# Review of nanobody variants against a nucleoplasmin-like domain-containing protein

An exposed valine sat at the centre of the site, on a strand with an aspartate at one end and a glutamate at the other. The target was a nucleoplasmin-like domain-containing protein from flowering plants (Mesangiospermae), and the binder was a 119-residue nanobody. Every structure and every effect on binding described here came from computation, not experiment.

Target sequence: MALPMEFWGVEVKAGQPLKVVPGEAKILHLSQASLGESKNSKSSDSVPLFVNFDGQKLVLGTLSPDKFPQLAFDLVFEKEFELSHNWKHGSVFFCGYMTVVQEGYPFAQIYILMEFIHQLDILCAWT

Starting binder: QVQLQESGGGLVQPGGSLRLSCAASGFAFILYIMSWVRQAPGEGREWVSSIFPGGGGTYYADSVKGRFTIARDNVKNTLYLLMDSLKSDDTAVYYCARLGIARAEFDSWGQGTQVTVSS

A model of the two together, with the target as the first chain:
């Protein structure tokens, strides 16, 4: 009856890359990053956010205290990834949700995709 | 801006094989679920296959399971669909699409490539 989703969130400190492992039969949706509280930040700071995934390091986006203190994502991970940043004045908080498989692998991934595709098929029929 | 461009469609005999390609640009391709969706004449769109980021899990509609293989090349930012044992029922326009999970919708589409299976 209830959706098998739970909130997920982590604090990532400067220069301390954080490895995230979704776990067996779980899928992690990365939804948002936000700057934490700062002691001495400048409004002009530029805070690139990095992910290390499957042997590649990528920039997810760039935060700034003045203009973009938070960013939204729509990314899904089923295996480990690593988050990092170099903002000296505080932490960056990443959050999203974890989907817990009720029926074991691979049915969870198929169930999620079929549910979304079923909804999309209905929408396409009306457009 | 997100761009998806399919290629590799054509006319093939039943039992034949075909490889579709989709060149992706304008986004971090490796980080997204990518999918193939097809549309036969006069019908709605039908999900065919999806592949998770980094070449992880692959998923197939029952109608193509065992005959089609989805793959991705994250260096070339290219999605593939290897189609074997083609049937007349596989005749459709095949679209490359990026899946947006939060809104439960495909948020970017290619122009499509025609696959026709007939003798």
């Amino acid at each position: 009856m209830a959706l098998p989703m739970e909130f997920w969130g982590v604090e990532v400190k400067a220069g301390q890359p954080l490895k995230v492992v979704p776990g067996e039969a779980k899928i992690l949706h990365l939804s948002q990053a936000s700057l934490g509280e700062s002691k001495n930040s400048k409004s002009s700071d530029s805070v690139p956010l990095f992910v290390n995934f499957d042997g590649q390091k990528l920039v997810l986006g760039t935060l700034s205290p003045d203009k973009f203190p938070q960013l939204a994502f729509d990314l899904v991970f089923e295996k480990e990834f690593e988050l990092s940043h170099n903002w000296k004045h505080g932490s960056v908080f990443f959050c999203g949700y974890m989907t817990v498989v009720q029926e074991g692998y691979p049915f969870a991934q198929i169930y999620i995709l079929m549910e979304f595709i079923h909804q999309l098929d209905i929408l396409c029929a009306w457009t | 801006q997100v761009q998806l461009q399919e290629s590799g469609g054509g006319l093939v005999q039943p039992g034949g094989s075909l490889r579709l390609s989709c060149a992706a640009s304008g986004f971090a391709f490796i980080l997204y679920i990518m999918s193939w969706v097809r549309q036969a004449p006069g019908e709605g769109r039908e999900w065919v296959s999806s592949i998770f980021p980094g070449g992880g899990g692959t998923y197939y509609a029952d109608s193509v399971k065992g005959r089609f293989t989805i793959a991705r090349d994250n260096v070339k930012n290219t999605l593939y669909l290897l189609m074997d044992s083609l049937k007349s029922d596989d005749t459709a326009v095949y679209y490359c699409a990026r899946l947006g999970i939060a809104r439960a919708e495909f948020d970017s589409w290619g122009q499509g490539t025609q696959v026709t299976v007939s003798s």

Numbering runs sequentially along each chain, without an antibody scheme. At the start, that valine, target V76, was surrounded by binder I33, F52 and I101, while the flanking target acids D74 and E78 formed hydrogen bonds with the binder's backbone. Binder I30 and L31 covered a largely hydrophobic target patch that included F53, L75 and F77. Each step was compared with the parent, the best design up to that point.

1. Y59H+I101W was assessed for binding and predicted to hold the target more strongly than the parent. In CDR3, W101 kept the isoleucine's contacts with target H29 and V76 and its backbone hydrogen bond to D74, and also reached I27. In CDR2, Y59 had rested on target P106, whereas H59 only grazed V101, E103 and G104. The broad indole plausibly covered the strands better, though neither swap was tested alone. Both were carried forward.

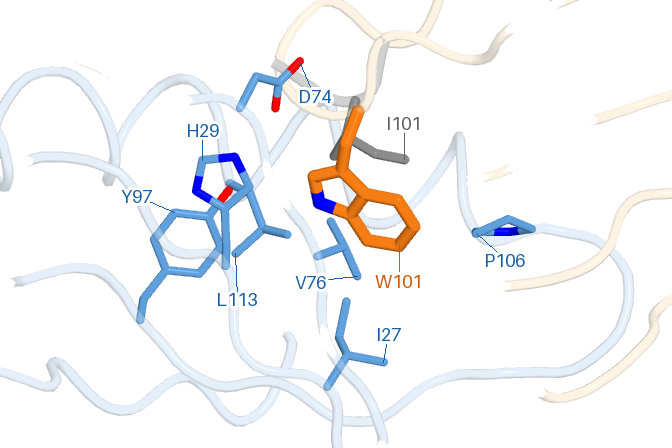
I101W near target I27, H29, D74 and V76, with the old binder laid onto the new pose, the old side chain gray, the new one orange and the target blue. The close-ups each come from a single predicted structure, whose polar contacts are dashed; the description keeps to bonds found in a majority of the models.

2. Predicted binding by the G54Y+G56A variant trailed far behind the parent's. In CDR2, G54 had lightly touched target F53 and D54, and G56 had skimmed target E78 and K79. The variant could not be placed reliably. This turn may have needed glycine's small size or backbone freedom, and the parent was kept.

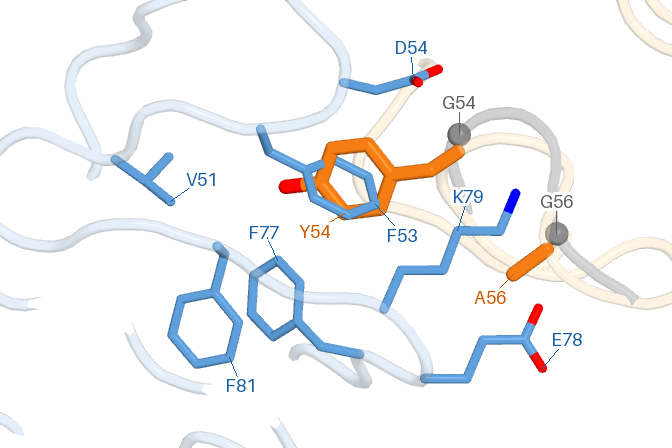
G54Y+G56A laid onto the parent's pose, near target F53, D54, E78 and K79.

3. The sequence containing G54K+W101I bound far more loosely in the model and was dropped. It put a long, charged chain in the CDR2 turn and removed the indole from target I27, H29 and V76. No dependable pose emerged. Because the starting design had docked with I101, the lysine was a reasonable suspect, but its effect was not isolated.

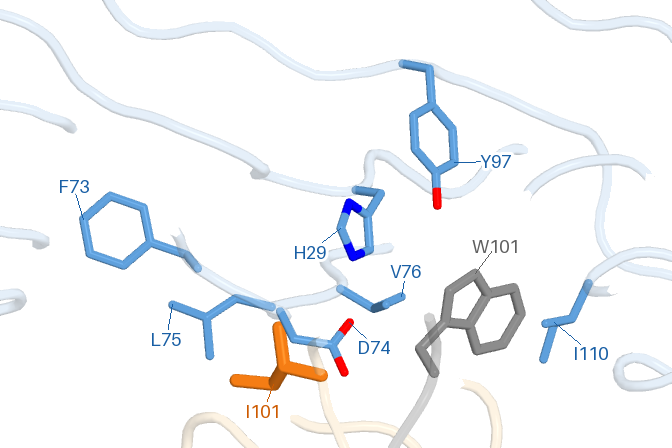
W101I, with the variant laid onto the parent's pose, near target H29, D74 and V76.

4. For the L31M variant, predicted binding deteriorated sharply. L31 in CDR1 had nestled among target V51, F53, L58, L75 and F77, and methionine kept all of these except F53. That modest change hardly explained so large a loss, although branched leucine may have fitted the patch better than a more flexible chain. Leucine stayed.

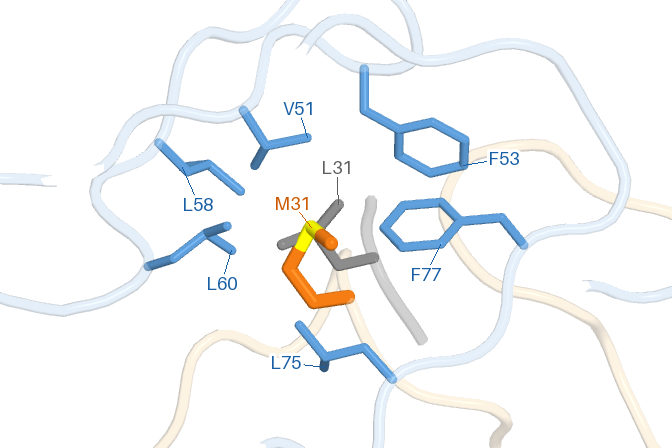
L31M among target V51, F53, L58, L75 and F77.

5. As for G57N+A104Y, this binder was predicted to hold the target far more loosely. N57 in CDR2 lay against target E78 but lacked the glycine's backbone hydrogen bond to it. In CDR3, Y104 met target Y111 and M114, where alanine had met I110. Binder L31 also lost target F53, and binder G55 lost its backbone bond to target D54, suggesting that the added bulk disturbed the wider fit. Neither swap was kept.

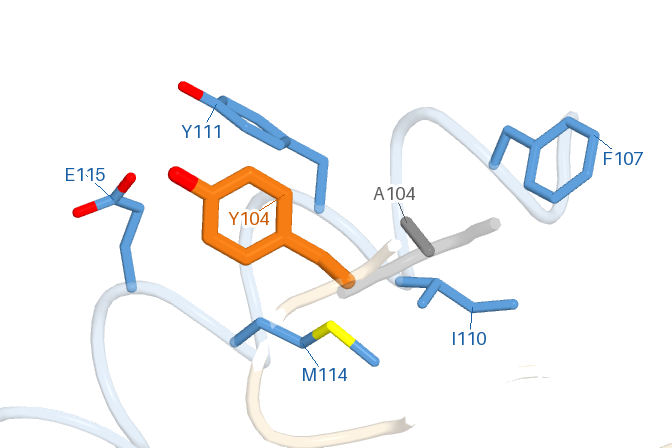
A104Y beside target F107, I110, Y111 and M114.

6. When L31M+G100L was assessed, its computed binding was weaker than the parent's, so it was set aside. M31 held target L75 and F77 but lost V51, F53 and L58. L100 in CDR3, like the glycine before it, only brushed target D74. Binder A102 gained contact with target H29, while binder W101 lost its backbone bond to D74. The penalty was smaller than for L31M alone, for reasons the contacts left unclear.

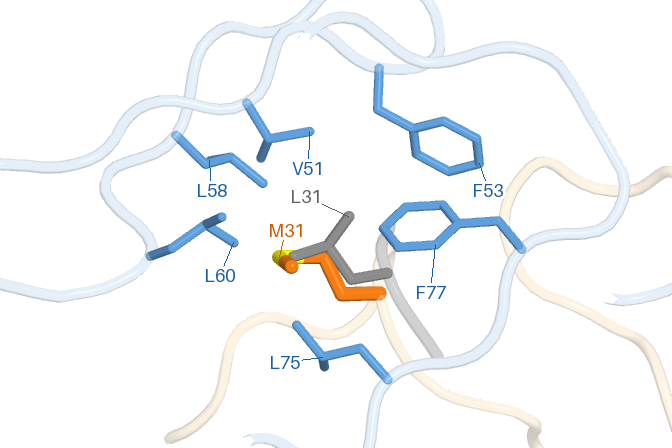
L31M with target V51, F53, L58, L60, L75 and F77.

7. Modelled binding by the F52L+G55L variant fell far short of the parent's. In CDR2, F52 had lain across target I27, V76 and E78, and the G55 backbone had bonded to target D54 and K79. The variant had no trustworthy pose, so either the loss of the ring or crowding of the turn could have been responsible. The parent stood.

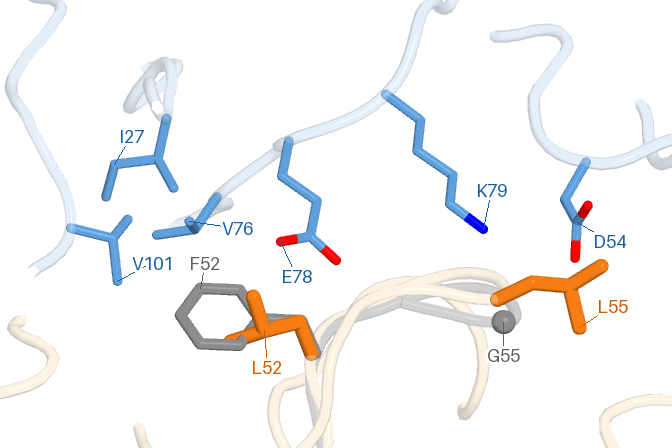
F52L+G55L laid onto the parent's pose, near target I27, D54, V76, E78 and K79.

8. The sequence containing G54Q+A104I was predicted to bind much more loosely and went no further. Both swaps enlarged small binder residues, G54 beside target F53 and D54, and A104 against I110 on the target helix. Lack of room was a plausible cause, but the complex was too uncertain to show where.

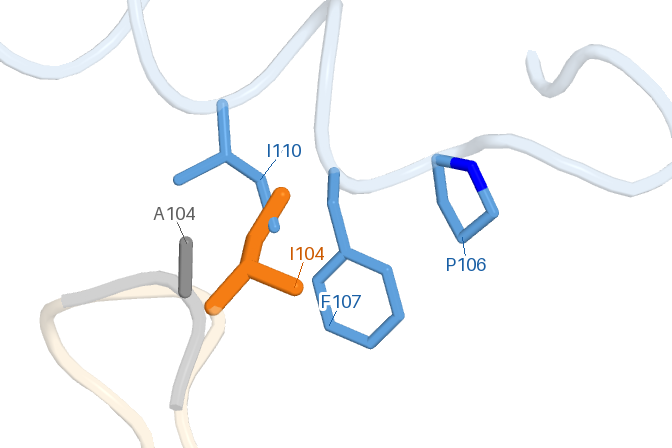
A104I, with the variant laid onto the parent's pose, near target P106, F107 and I110.

9. For the W101T variant, expected binding deteriorated greatly, and no reliable placement was found. This lone swap showed that the side chain at binder position 101 mattered. Small, polar threonine presumably could not cover target I27, H29 and V76 as the indole had. Tryptophan was retained.

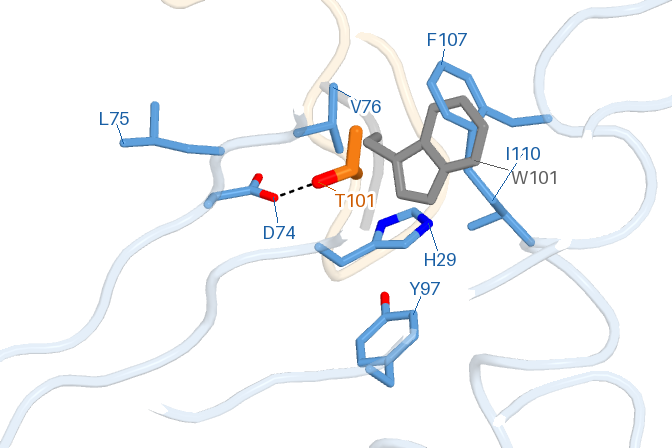
W101T near target H29, D74, V76 and Y97.

10. With I33T, the binder was computed to hold the target far more loosely. I33 in CDR1 had pressed against target V76, and the variant gave no convincing pose. Threonine is also branched but is shorter and carries a hydroxyl, so the result suggested a need for hydrocarbon beside the valine. Isoleucine stayed.

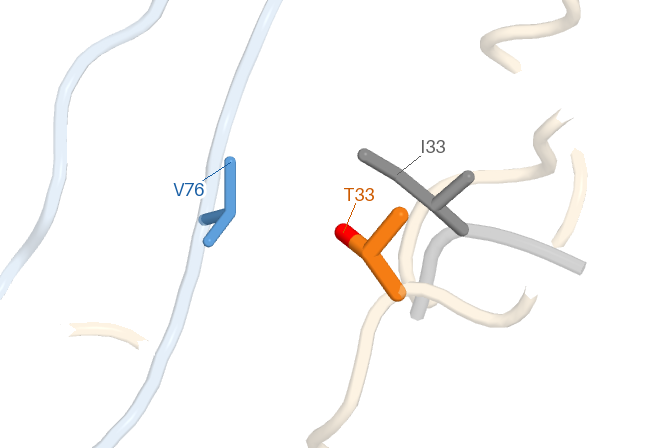
I33T beside target V76.

11. L99V+G100S was assessed next and was predicted to bind more strongly than the parent. In CDR3, V99 preserved the leucine's contact with target F107, and S100 formed a hydrogen bond to target D74, which glycine had scarcely reached. Binder framework residue W47 gained target Y105 and P106, and binder A104 gained target Y111. A small hydroxyl suits a carboxylate, but the closer fit around the helix may also have contributed. Both swaps entered the parent.

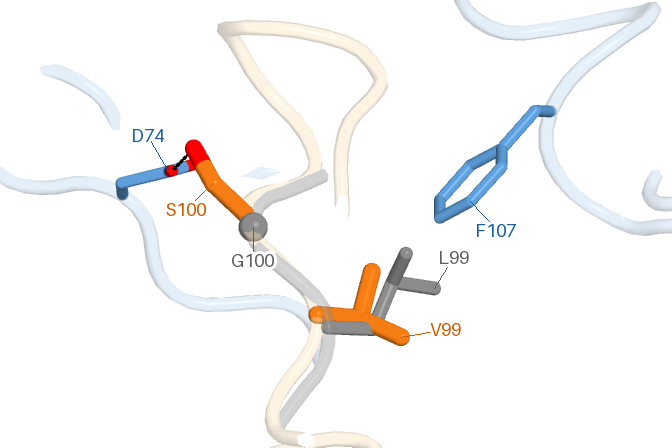
L99V+G100S with target D74 and F107.

12. Predicted binding by the G57I variant far surpassed the parent's. I57 gave up the glycine's backbone bond to target E78 and instead leaned on E78 and V101. The binder's G54 backbone gained bonds to target E78 and K79, and contact with target L58 passed from binder L31 to I30. Isoleucine probably filled spare space at the edge of CDR2 and helped seat the turn. It was carried forward.

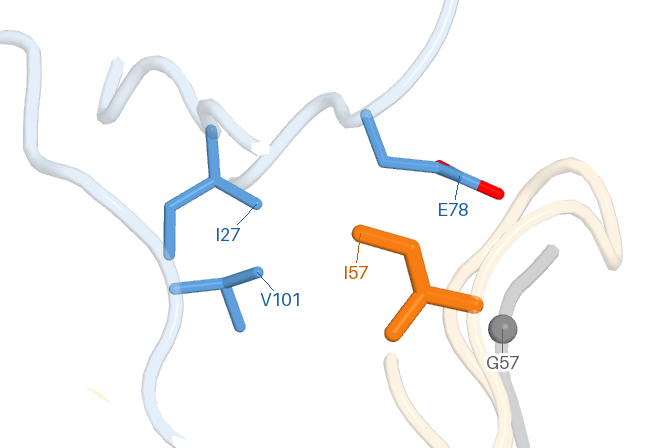
G57I beside target I27, E78 and V101.

13. The sequence containing G56D bound more loosely in the model. D56 kept the backbone bond to target E78 and added side-chain contact, but it brought a negative charge close to that glutamate. Binder G54 lost its bond to target K79, and binder A104 lost target Y111. Repulsion was a likely contributor, and glycine stayed.

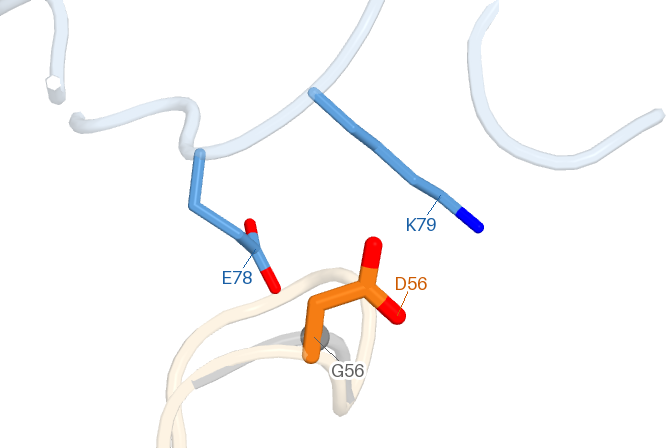
G56D beside target E78 and K79.

14. For the F52S+W101I variant, computed binding deteriorated steeply. S52 touched and hydrogen-bonded to target E78 but gave up the ring's contacts with I27, V76 and V101. I101 kept target H29, V76, I110 and the backbone bond to D74, and added M114, but lost I27 and the tryptophan's hydrogen bond to Y97. The new contacts apparently could not replace the aromatic cover, and both swaps were discarded.

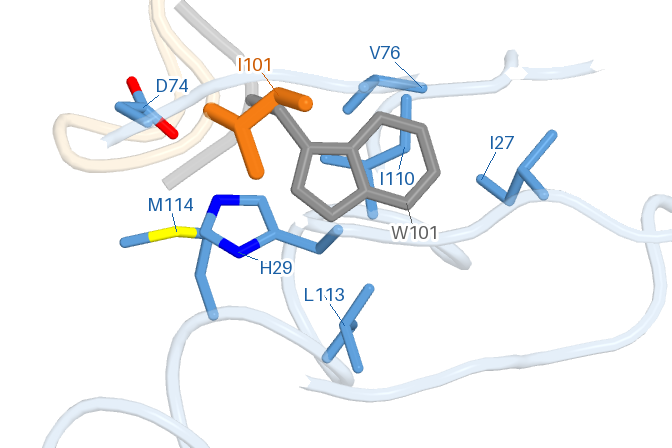
W101I among target I27, H29, V76, I110 and M114.

15. As for H59Y+W101L, the binder was predicted to attach far more loosely, in a shifted pose. Y59 met target Q109 and I110 in place of E103. L101 retained target H29, V76 and D74 but traded I27, Y97 and I110 for L113, M114 and I117. Binder W47 moved from target G104 and Y105 to F107. The binder seemed to slide toward the helix without benefit, though the cause could not be assigned to either swap. The parent was kept.

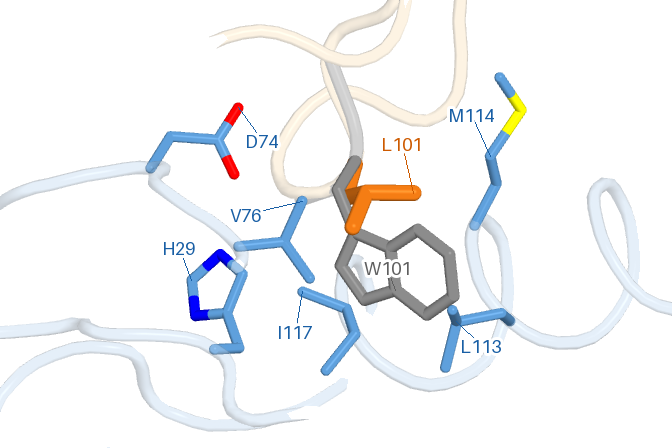
W101L, with the old binder laid onto the new pose, near target H29, V76, L113, M114 and I117.

16. On assessment, G54D+A104L had much weaker predicted binding than the parent. The binder's new aspartate formed a salt bridge with target K79 in place of a backbone bond, but it also sat near the like charge of target D54. L104 touched target P106, where alanine had fitted against F107, I110 and Y111, and binder W47 lost target G104, Y105 and P106. Repulsion and displacement from the helix may both have counted. Neither swap was kept.

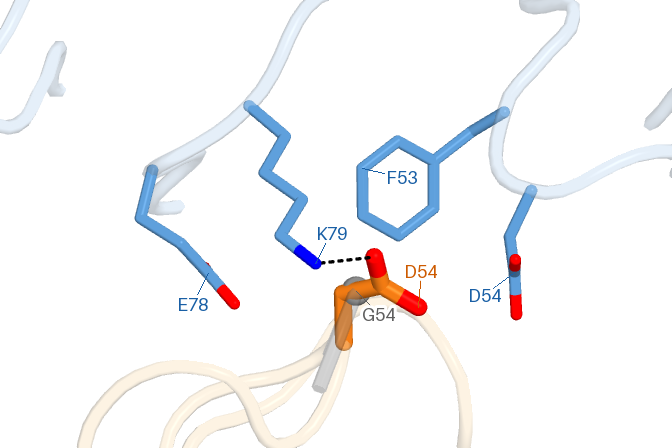
Binder G54D near target F53, D54, E78 and K79.

17. Modelled binding by the T58I variant resembled the parent's. Neither threonine nor isoleucine made lasting contact with the target from this CDR2 position, which probably explained the indifference. T58 was left in place.

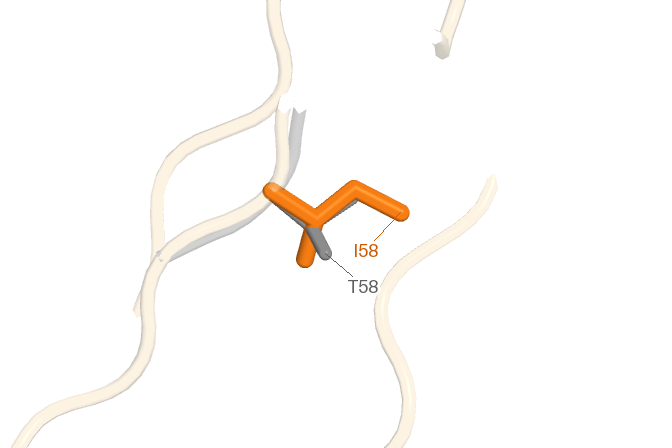
T58I, with no target residue close enough to be drawn.

The best design overall was the one from step 12, carrying G57I+Y59H+L99V+G100S+I101W. It was predicted to bind far more strongly than the start, with a confidently modelled interface.

Final binder: QVQLQESGGGLVQPGGSLRLSCAASGFAFILYIMSWVRQAPGEGREWVSSIFPGGGITHYADSVKGRFTIARDNVKNTLYLLMDSLKSDDTAVYYCARVSWARAEFDSWGQGTQVTVSS

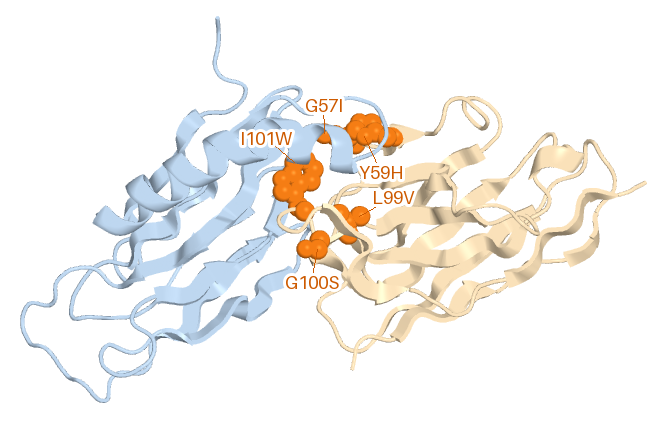
The final complex, with the target pale blue, the binder pale orange and the side chains that differ from the start as orange spheres.

The predictions favored broad hydrophobic cover around target V76 and I27, supplied by isoleucine at binder position 33, phenylalanine at 52 and tryptophan at 101. Single swaps supported I33 and W101, whereas F52 was only changed alongside other residues. On the neighbouring target patch around L75 and F77, binder position 31 did much better with leucine than with methionine.

At the acidic ends of the strand, the favored arrangement relied on hydrogen bonds from small residues. Binder S100 and the backbones of W101 and A102 engaged target D74, while binder glycines 54 to 56 presented their backbones to target E78. Just beyond that turn, isoleucine at binder position 57 gave the clearest gain from a single swap. Binder V99, A104 and F106 met the target helix, with W47 beside its start. H59 and V99 arrived in paired swaps, so their own value remained unknown.

The predictions argued against shrinking the binder's central aromatics, putting threonine at 33, or placing acids beside target D54 and E78. Every variant that added a side chain at binder positions 54 to 56 or enlarged A104 also lost predicted binding, although most carried a second swap, so small residues remained the safer choice there.